# Antibody side chains against an HxlR-type helix-turn-helix protein

A surface that mixes charged and nonpolar groups poses a chemical problem: a binder must cover the greasy parts without burying charges that it cannot pair. The site considered here sets lysines and glutamates beside prolines and aromatic rings, on helices, strands and a loop. It belongs to an HTH hxlR-type domain-containing protein from Oscillospiraceae, and the sequence may represent a single domain. Every structure and outcome below is a model prediction, not an experimental result.

Target sequence: MKSQNPRELSPVEVCFRLVGGKYKGAILWYLAKKGPLRFSELVKSLPQVNPKMLTQQLRAMELDGVVSRTVYPEVPLRVEYAITPFGASLFPVIQAAHQWGLNYVRGLPEEQAPHTPKSRPCYQEDWQP

Starting antibody Fv: VH: DVQLQESGPSLVKPSQTLSLTCSVTGDSISDYKVSWIRKFPGNRLEYMGYVSYSGRTSYNPSLKSRISITRDTSKNQYYLDLNSVTTEDTATYYCANSFYDYWGQGTLVTVSA VL: DIVLTQSPATLSVTPGNSVSLSCRASQSIRHVIHWYQQKSHESPRLLIKFATMLESGIPSRFSGSGSGTDFTLSINSVETEDFGMYFCQQAYHQPLTFGGGTKLEIK

Modelled complex:
Amino acid sequence: MKSQNPRELSPVEVCFRLVGGKYKGAILWYLAKKGPLRFSELVKSLPQVNPKMLTQQLRAMELDGVVSRTVYPEVPLRVEYAITPFGASLFPVIQAAHQWGLNYVRGLPEEQAPHTPKSRPCYQEDWQP
Amino acid sequence: DVQLQESGPSLVKPSQTLSLTCSVTGDSISDYKVSWIRKFPGNRLEYMGYVSYSGRTSYNPSLKSRISITRDTSKNQYYLDLNSVTTEDTATYYCANSFYDYWGQGTLVTVSA
Amino acid sequence: DIVLTQSPATLSVTPGNSVSLSCRASQSIRHVIHWYQQKSHESPRLLIKFATMLESGIPSRFSGSGSGTDFTLSINSVETEDFGMYFCQQAYHQPLTFGGGTKLEIK
């Protein structure tokens, strides 16, 4: 961002700089759907997530202003991540990606489908040839 | 598809607590935050607050300490308690899901002596 | 709190004509605004989300536009089933707030 003026990028690239990293779209989806979440709850929501990578993406999203991190002084310490107003403004992109992904997965042959539990419950018969 | 349905008393006396239940059913249930919204006579809508998937609440500051939103995850039920009601709390009360694409039918609560 | 001012308060229209309903925010809400229809004795029905995204199942004669503080819901060729109340709602600043509504009625 700092080294490049967003006006010098294609509009699609401007958006993808914010949401295109691994897990970022899914993080925004789950924070919008479920509200604020702890790190452990995000791990549970993301199949086969790499926790080190998740930490890196959350930090990047915090620096980009799309997610906020709040520390509550409890024992043990409670840390929550939430979508910001700016992050919420990206939701139309995230919703389109989610819908496209559902339609794509429904169209896969069963032999090629990932065996993860979350990929099967979304299977439907309404995709087009 | 998700269905929400409000239930509770239709008449509450001033100074009492208004208590409502939102029952959620459907094939894709339990992963929601649930919000409460009310509509006053004269068609003014007011967002009241929500309870998140993890149990965190957020309330409209106008309702301050009078409001409590809770849930029972084993029953897929969400509860609204509004303390110390007055006639100005007479409204139709709705619950809605995370994205406000599903609303309950609404329940009219009249606050009157 | 963000105030949403809807205008006009009442709009009378002959079926077949097109209309535009206005919603103005007291400060920028970017594009984080939703539009609802509410007919008598029914729950609010989501029409448009994020200023321009038509909700599934909503007829294509409905459209939304605007950014920042000024937003418009347009209905091309109004049908008799479209009469009722229309509300805008911002979801950018806490607390979430609604406009006062526009009543669309038969002329």

HC and LC denote the antibody's heavy and light chains, each numbered sequentially. Every design is built on and compared with the template, the best design up to that point.

## Aspartate in place of HC Arg56, phenylalanine in place of LC Tyr92

HC Arg56, in CDR-H2, lies against target Pro36 and Tyr72, hydrogen-bonds to the latter and forms a salt bridge with Glu80. LC Tyr92, in CDR-L3, rests on target Pro85. At first look, the pair seems to hurt predicted binding severely. No reliable pose emerges, and the template stands. Aspartate may repel target Glu80, although the two mutations are not separated.

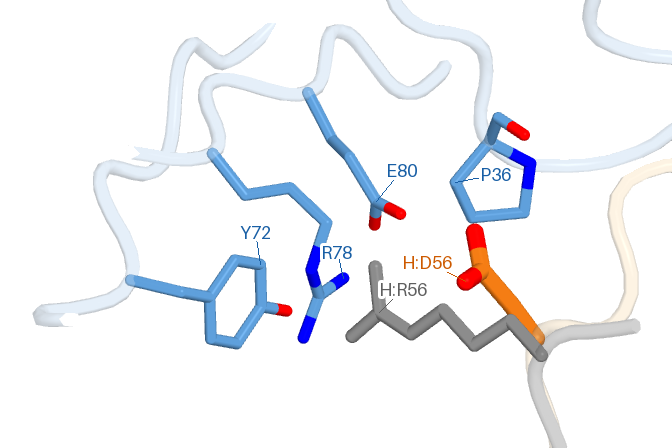
Aspartate (orange) in place of HC Arg56 (gray), overlaid on the template pose near target Pro36, Tyr72, Arg78 and Glu80 (blue). Only one of the repeated predictions is pictured each time, with dashes for its possible hydrogen bonds; only those that persist from model to model count as bonds in the text.

## Leucine in place of HC Tyr32, glutamate in place of LC Tyr92

HC Tyr32, in CDR-H1, grazes target Lys33, while LC Tyr92 covers Pro85. Upon these mutations, the complex is predicted to form far less readily. The model cannot place this binder with confidence, and neither mutation is kept. A carboxylate is plausibly a poor partner for a nonpolar proline ring.

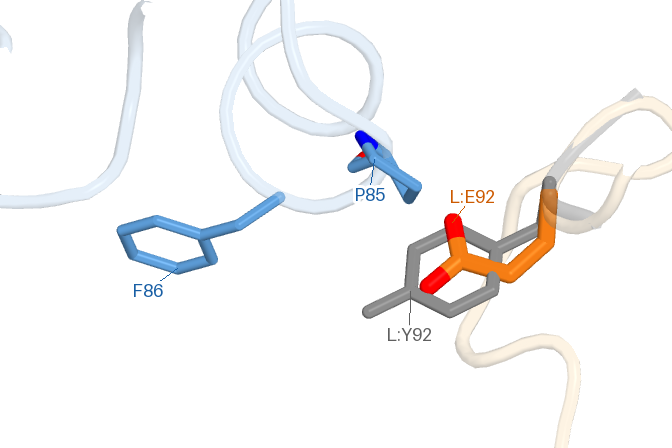
Glutamate in place of LC Tyr92, overlaid on the template pose beside target Pro85 and Phe86.

## Arginine in place of HC Ser52, leucine in place of LC Tyr92

HC Ser52, in CDR-H2, brushes target Lys34, Gly35 and Pro36, and LC Tyr92 meets Pro85. Placed in the template, the pair shifts predicted binding very unfavorably and is dropped. No dependable pose results, but a long, positive arginine may fit badly so close to the target's backbone and Lys34.

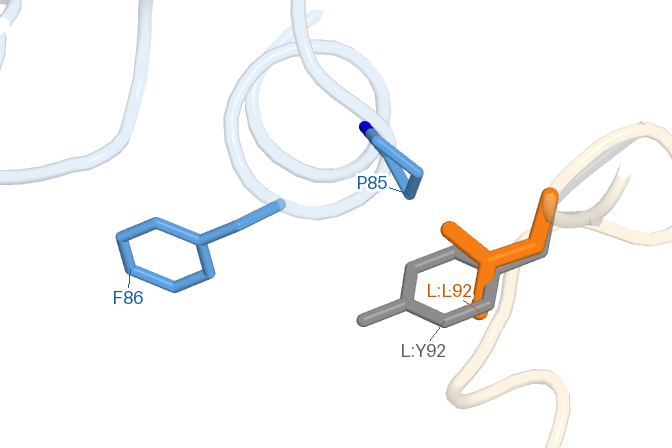
Leucine in place of LC Tyr92, overlaid on the template pose near target Pro85 and Phe86.

## Aspartate in place of HC Lys33, tyrosine in place of HC Arg56, lysine in place of LC Val32, isoleucine in place of LC Phe50

HC Lys33 shares a backbone hydrogen bond with target Lys33, and HC Arg56 pairs with Glu80. LC Val32, in CDR-L1, touches target Ser89, while LC Phe50, in CDR-L2, lies on Phe91 and Pro92. The set appears to damage predicted binding heavily and is discarded. With so many changes and no trustworthy pose, the cause cannot be assigned.

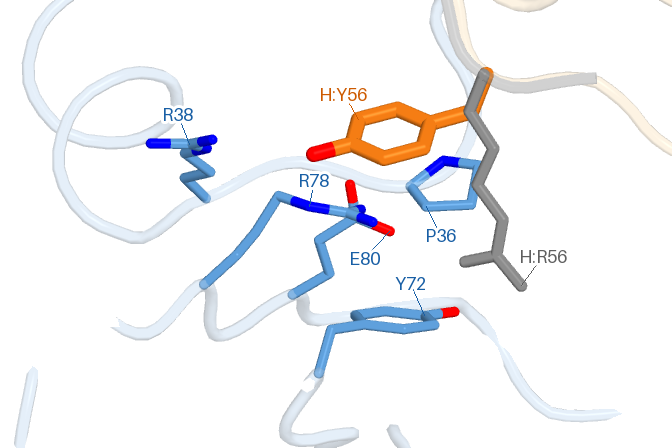
Tyrosine in place of HC Arg56, overlaid on the template pose among target Pro36, Arg38, Tyr72, Arg78 and Glu80.

## Proline in place of HC Ser52, tryptophan in place of LC Phe50

HC Ser52 skirts the target loop at Gly35, and LC Phe50 sits against Phe91 and Pro92. With both mutations, the modelled complex forms much less readily. Its geometry is uncertain, and the template stays. Proline may distort CDR-H2, or the larger indole may crowd the target helix.

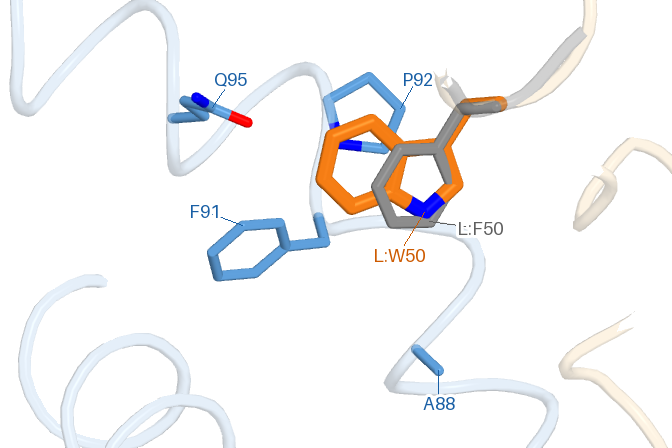
Tryptophan in place of LC Phe50, overlaid on the template pose beside target Ala88, Phe91, Pro92 and Gln95.

## Tyrosine in place of LC Arg30, leucine in place of LC His31

In CDR-L1, Arg30 leans on target Phe86, and His31 touches Ser89 and hydrogen-bonds to its backbone. Introduced together, the mutations shift predicted binding favorably, and this design becomes the template.

LC Tyr30 now lies on target Ser89 and LC Leu31 on Pro92. LC Val32 also reaches target Ala88 and LC His93 reaches Pro85, while HC Arg56 loses its hydrogen bond to Tyr72. Less polar side chains probably suit this uncharged helical face.

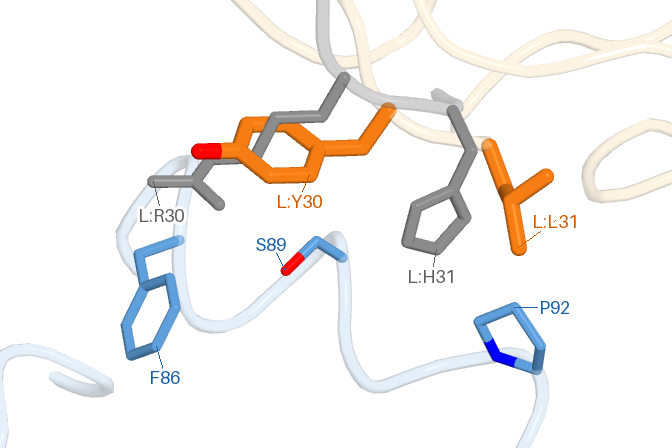
Leucine in place of LC His31 and tyrosine in place of LC Arg30, with target Phe86, Ser89 and Pro92.

## Glutamine in place of HC Asp31, valine in place of LC Tyr92

In this template, HC Asp31 of CDR-H1 forms a salt bridge with target Lys34, and LC Tyr92 remains on Pro85. The pair seems roughly neutral for predicted binding and is not adopted.

HC Gln31 only skims the target lysines, while LC Val92 keeps the Pro85 contact. LC Tyr30 gains target Pro85 and Phe86, and LC Leu31 gains Ser89, which may offset the lost salt bridge.

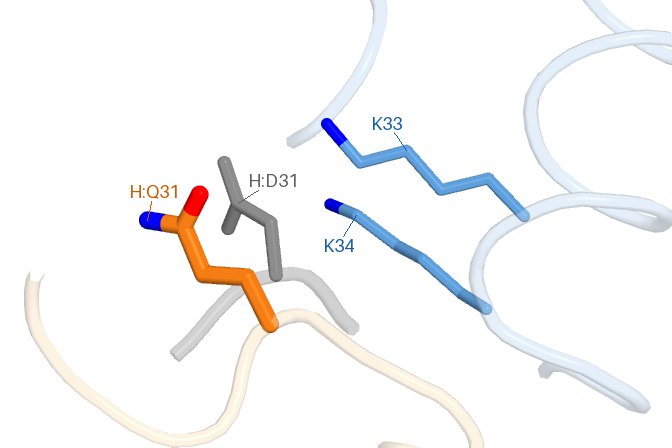
Glutamine in place of HC Asp31, with target Lys33 and Lys34.

## Methionine in place of HC Phe99, tyrosine in place of LC Val32

HC Phe99, in CDR-H3, nestles among target Trp29, Ala32, Lys33 and Phe91. LC Val32 fits against Ala88 and Ser89. Upon these mutations, the complex is expected to form far less readily. No credible pose is found, and both are set aside. Methionine may fill the aromatic patch poorly, and tyrosine may be too large for the space beside the helix.

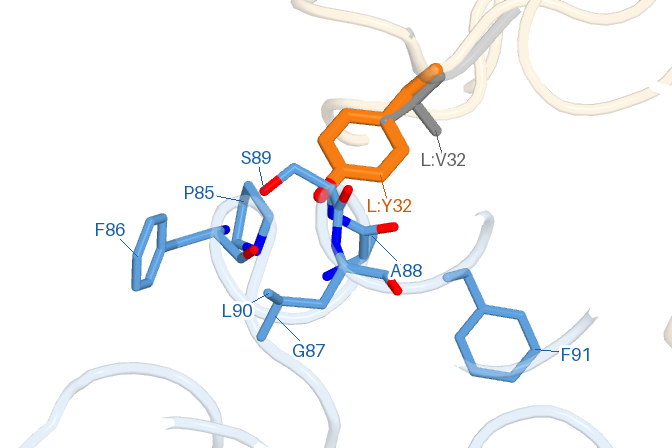
Tyrosine in place of LC Val32, overlaid on the template pose along target Pro85 to Phe91.

## Tyrosine in place of HC Asp31, leucine in place of LC Met53

HC Asp31 pairs with target Lys34, and LC Met53, in CDR-L2, touches Pro92 and Gln95. Placed in the template, these mutations shift predicted binding unfavorably and are not retained.

LC Leu53 keeps methionine's partners, but HC Tyr31 makes only glancing contact with the lysines. HC Phe99 gains target Pro129, and LC His93 leaves Pro85. The lost salt bridge may contribute, though glutamine also gave it up without a net cost.

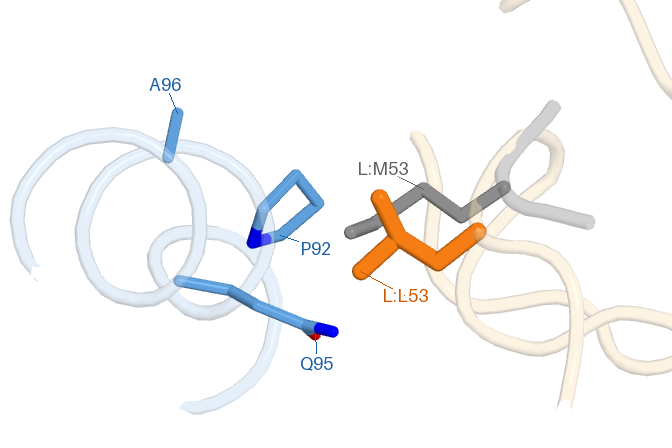
Leucine in place of LC Met53, with target Pro92, Gln95 and Ala96.

## Aspartate in place of both HC Tyr53 and HC Ser54

In CDR-H2, Tyr53 shares a backbone hydrogen bond with target Lys34 and lies against Lys34, Leu37 and Glu41. HC Ser54 hydrogen-bonds to the backbone of target Pro36. The double mutation looks very harmful to predicted binding. It yields no convincing pose and is abandoned. Adjacent carboxylates may be repelled by target Glu41 and Glu80.

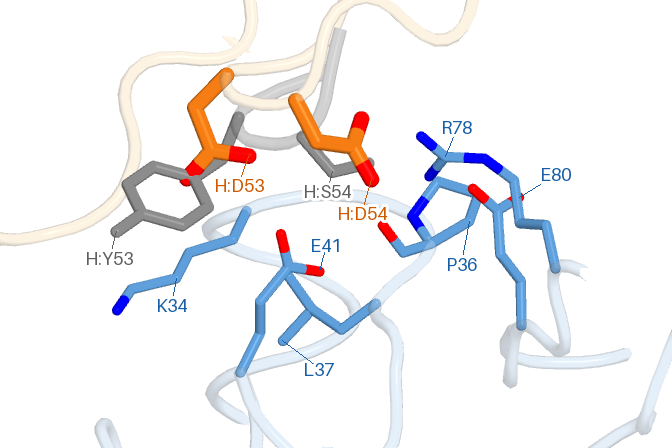
Aspartate in place of HC Tyr53 and Ser54, overlaid on the template pose near target Lys34, Pro36, Leu37, Glu41 and Glu80.

## Serine in place of HC Asp31, leucine in place of LC Val32

HC Asp31 engages target Lys34, and LC Val32 adjoins Ala88 and Ser89. With this pair, the computed complex forms less readily, so the template is unchanged.

HC Ser31 scarcely reaches target Lys33, and LC Leu32 moves onto Pro85 and Ala88. Framework residue LC Lys49 gains a hydrogen bond to target Gln95, but LC Tyr30, Leu31 and His93 lose Ser89, Pro92 and Pro85, respectively. The longer leucine may push its neighbors off the helix.

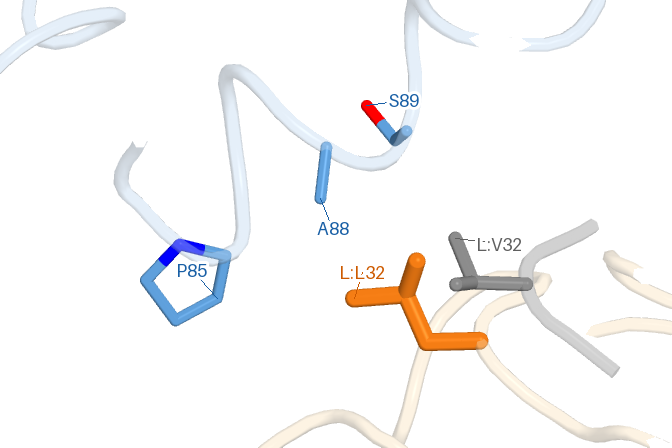
Leucine in place of LC Val32, with target Pro85, Ala88 and Ser89.

## Aspartate in place of HC Ser98, isoleucine in place of LC Phe50

HC Ser98, in CDR-H3, touches target Lys33 and hydrogen-bonds to its backbone. LC Phe50 covers Phe91 and Pro92. In the template, the pair shifts predicted binding sharply for the worse, gives no reliable pose and is dropped. Aspartate cannot normally donate serine's hydrogen bond, and isoleucine lacks a flat ring, so either could be responsible.

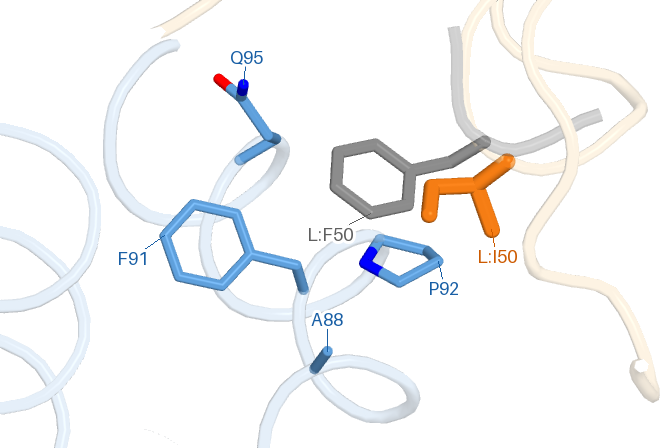
Isoleucine in place of LC Phe50, overlaid on the template pose beside target Ala88, Phe91, Pro92 and Gln95.

## Isoleucine in place of HC Arg56, tryptophan in place of HC Phe99

Here HC Arg56 touches target Tyr72 and forms salt bridges with Glu74 and Glu80, but lies close to the like-charged Arg78. HC Phe99 occupies the patch around target Trp29. These mutations seem to weaken predicted binding and are not kept.

HC Trp99 retains phenylalanine's partners, HC Ile56 lies against target Pro36 and Glu80, and HC Tyr53 loses Glu41. Covering Glu80 with a side chain that cannot hydrogen-bond is one plausible cost.

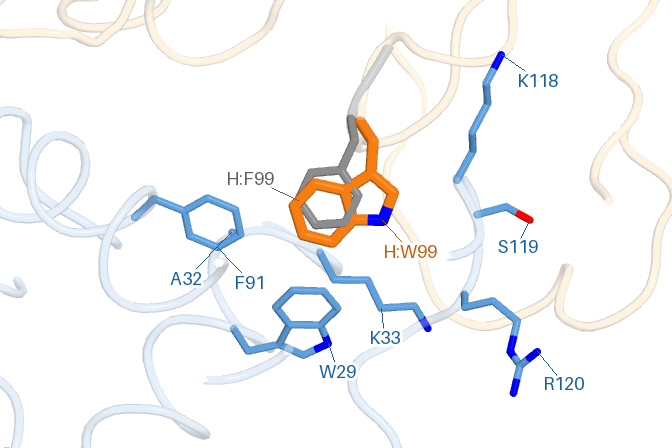
Tryptophan in place of HC Phe99, with the earlier binder overlaid on the new pose near target Trp29, Ala32, Lys33 and Phe91.

## Tryptophan in place of HC Tyr32, alanine in place of LC Leu31

In this template, HC Tyr32 rests on target Lys33 and LC Leu31 on Pro92. Upon these mutations, the complex is predicted to form more readily, and both pass into the new template.

HC Trp32 stays on target Lys33, whereas LC Ala31 only grazes Pro92. The broader ring may cover the lysine's hydrocarbon chain better, but the contacts alone do not explain the gain.

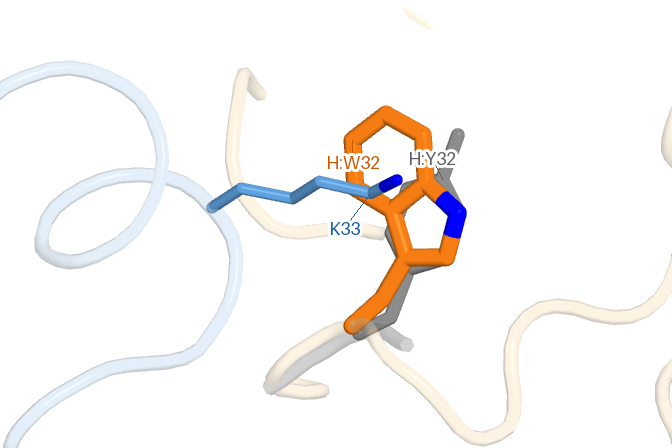
Tryptophan in place of HC Tyr32, with target Lys33.

## Leucine in place of HC Arg56, phenylalanine in place of LC Val32, asparagine in place of LC Lys49, valine in place of LC His93

HC Arg56 bonds to target Tyr72 and Glu80. LC Val32 meets target Ala88 and Ser89, LC Lys49 meets Gln95, and LC His93 meets Pro85. Added to the template, the set shifts predicted binding very unfavorably and is discarded. The pose is unresolved, but the result fits the earlier losses with bulk at LC 32 and a nonpolar residue at HC 56.

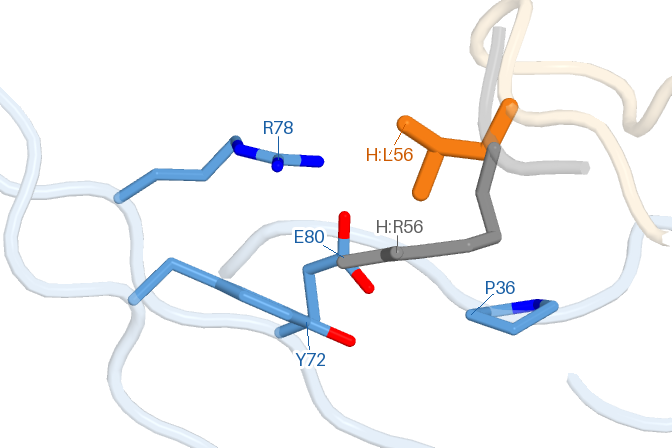
Leucine in place of HC Arg56, with target Pro36, Tyr72, Arg78 and Glu80.

## Leucine in place of HC Lys33, alanine in place of HC Tyr53, serine in place of HC Arg56, phenylalanine in place of LC Tyr92

HC Lys33 and Tyr53 make backbone hydrogen bonds to target Lys33 and Lys34, respectively, and the tyrosine also reaches Leu37 and Glu41. HC Arg56 pairs with target Glu80 close to Arg78, and LC Tyr92 covers Pro85. The combination seems to help predicted binding and becomes the template.

Both backbone bonds survive, and HC Leu33 and Ala53 both touch target Lys34. HC Ser56 hydrogen-bonds to Glu80, and LC Phe92 stays on Pro85. Removing positive charge near the target's lysines and Arg78 may help, although no mutation is isolated. The tolerance of LC Phe92 here suggests that HC Asp56 was the liability in their earlier pairing.

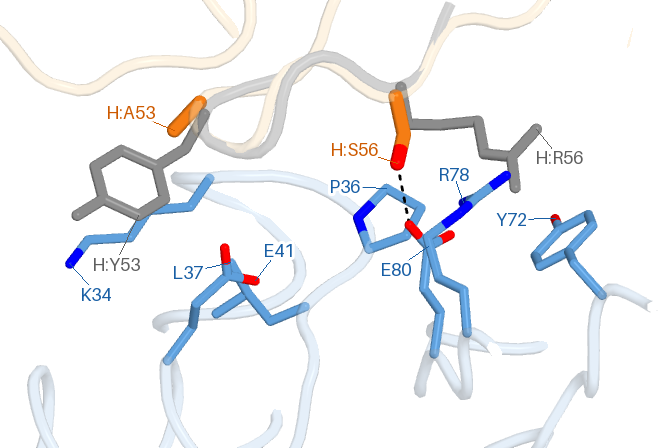
Serine in place of HC Arg56 and alanine in place of HC Tyr53, with target Lys34, Pro36, Leu37, Glu41, Arg78 and Glu80.

## Phenylalanine in place of both HC Tyr100 and LC Met53

HC Tyr100, in CDR-H3, has no persistent target contact, while LC Met53 spans target Pro92, Gln95 and Ala96. With these mutations, the modelled complex forms more readily, and both are kept.

HC Phe100 still makes no lasting contact, and LC Phe53 keeps methionine's partners. HC Ser56 gains target Pro36 and LC Ala31 settles on Pro92, while LC Val32 leaves Ser89. A rigid ring at LC 53 may cover the helix better, though an indirect effect of HC Phe100 remains possible.

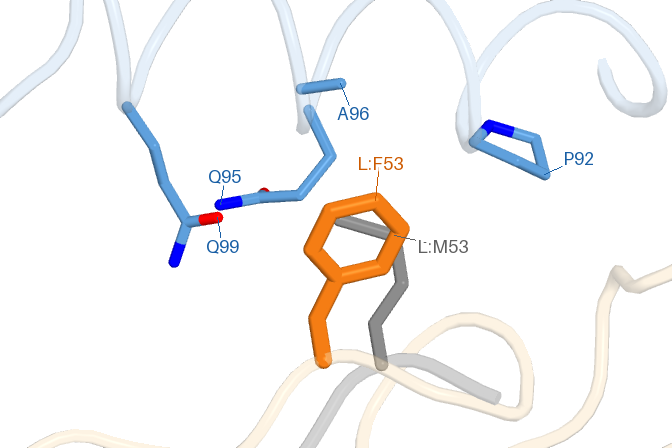
Phenylalanine in place of LC Met53, with target Pro92, Gln95, Ala96 and Gln99.

## The resulting design and the demands of the site

This last design is the best overall, with a confidently modelled interface and far better predicted binding than the start. It carries HC Trp32, Leu33, Ala53, Ser56 and Phe100, together with LC Tyr30, Ala31, Phe53 and Phe92.

Final sequence: VH: DVQLQESGPSLVKPSQTLSLTCSVTGDSISDWLVSWIRKFPGNRLEYMGYVSASGSTSYNPSLKSRISITRDTSKNQYYLDLNSVTTEDTATYYCANSFFDYWGQGTLVTVSA VL: DIVLTQSPATLSVTPGNSVSLSCRASQSIYAVIHWYQQKSHESPRLLIKFATFLESGIPSRFSGSGSGTDFTLSINSVETEDFGMYFCQQAFHQPLTFGGGTKLEIK

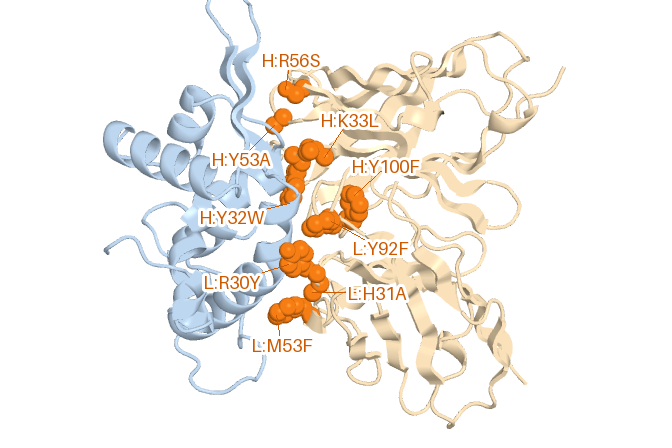
The whole final complex, with the target in pale blue, the binder in pale orange and side chains that differ from the start as orange spheres.

Because the mutations always come in groups, the preferences at single positions are inferences. On the heavy chain, the predictions favor uncharged residues that preserve hydrogen bonds to the target backbone from Lys33 to Pro36, made by HC 33, 53, 54 and 98. They favor small side chains at HC 52 to 54, serine at HC 56 facing target Glu80, tryptophan at HC 32 on Lys33, and phenylalanine at HC 99 against Trp29 and Ala32.

On the light chain, they favor rings along the target helix: Tyr30 on target Ser89, Phe50 and Phe53 around target Pro92 and Gln95, and Phe92 and His93 on target Pro85. Between these, LC 31 and 32 do best small and nonpolar.

The predictions disfavor designs that add carboxylates to CDR-H2, put a large nonpolar residue at HC 56, enlarge LC Val32, or replace HC Ser52, HC Phe99 or LC Phe50.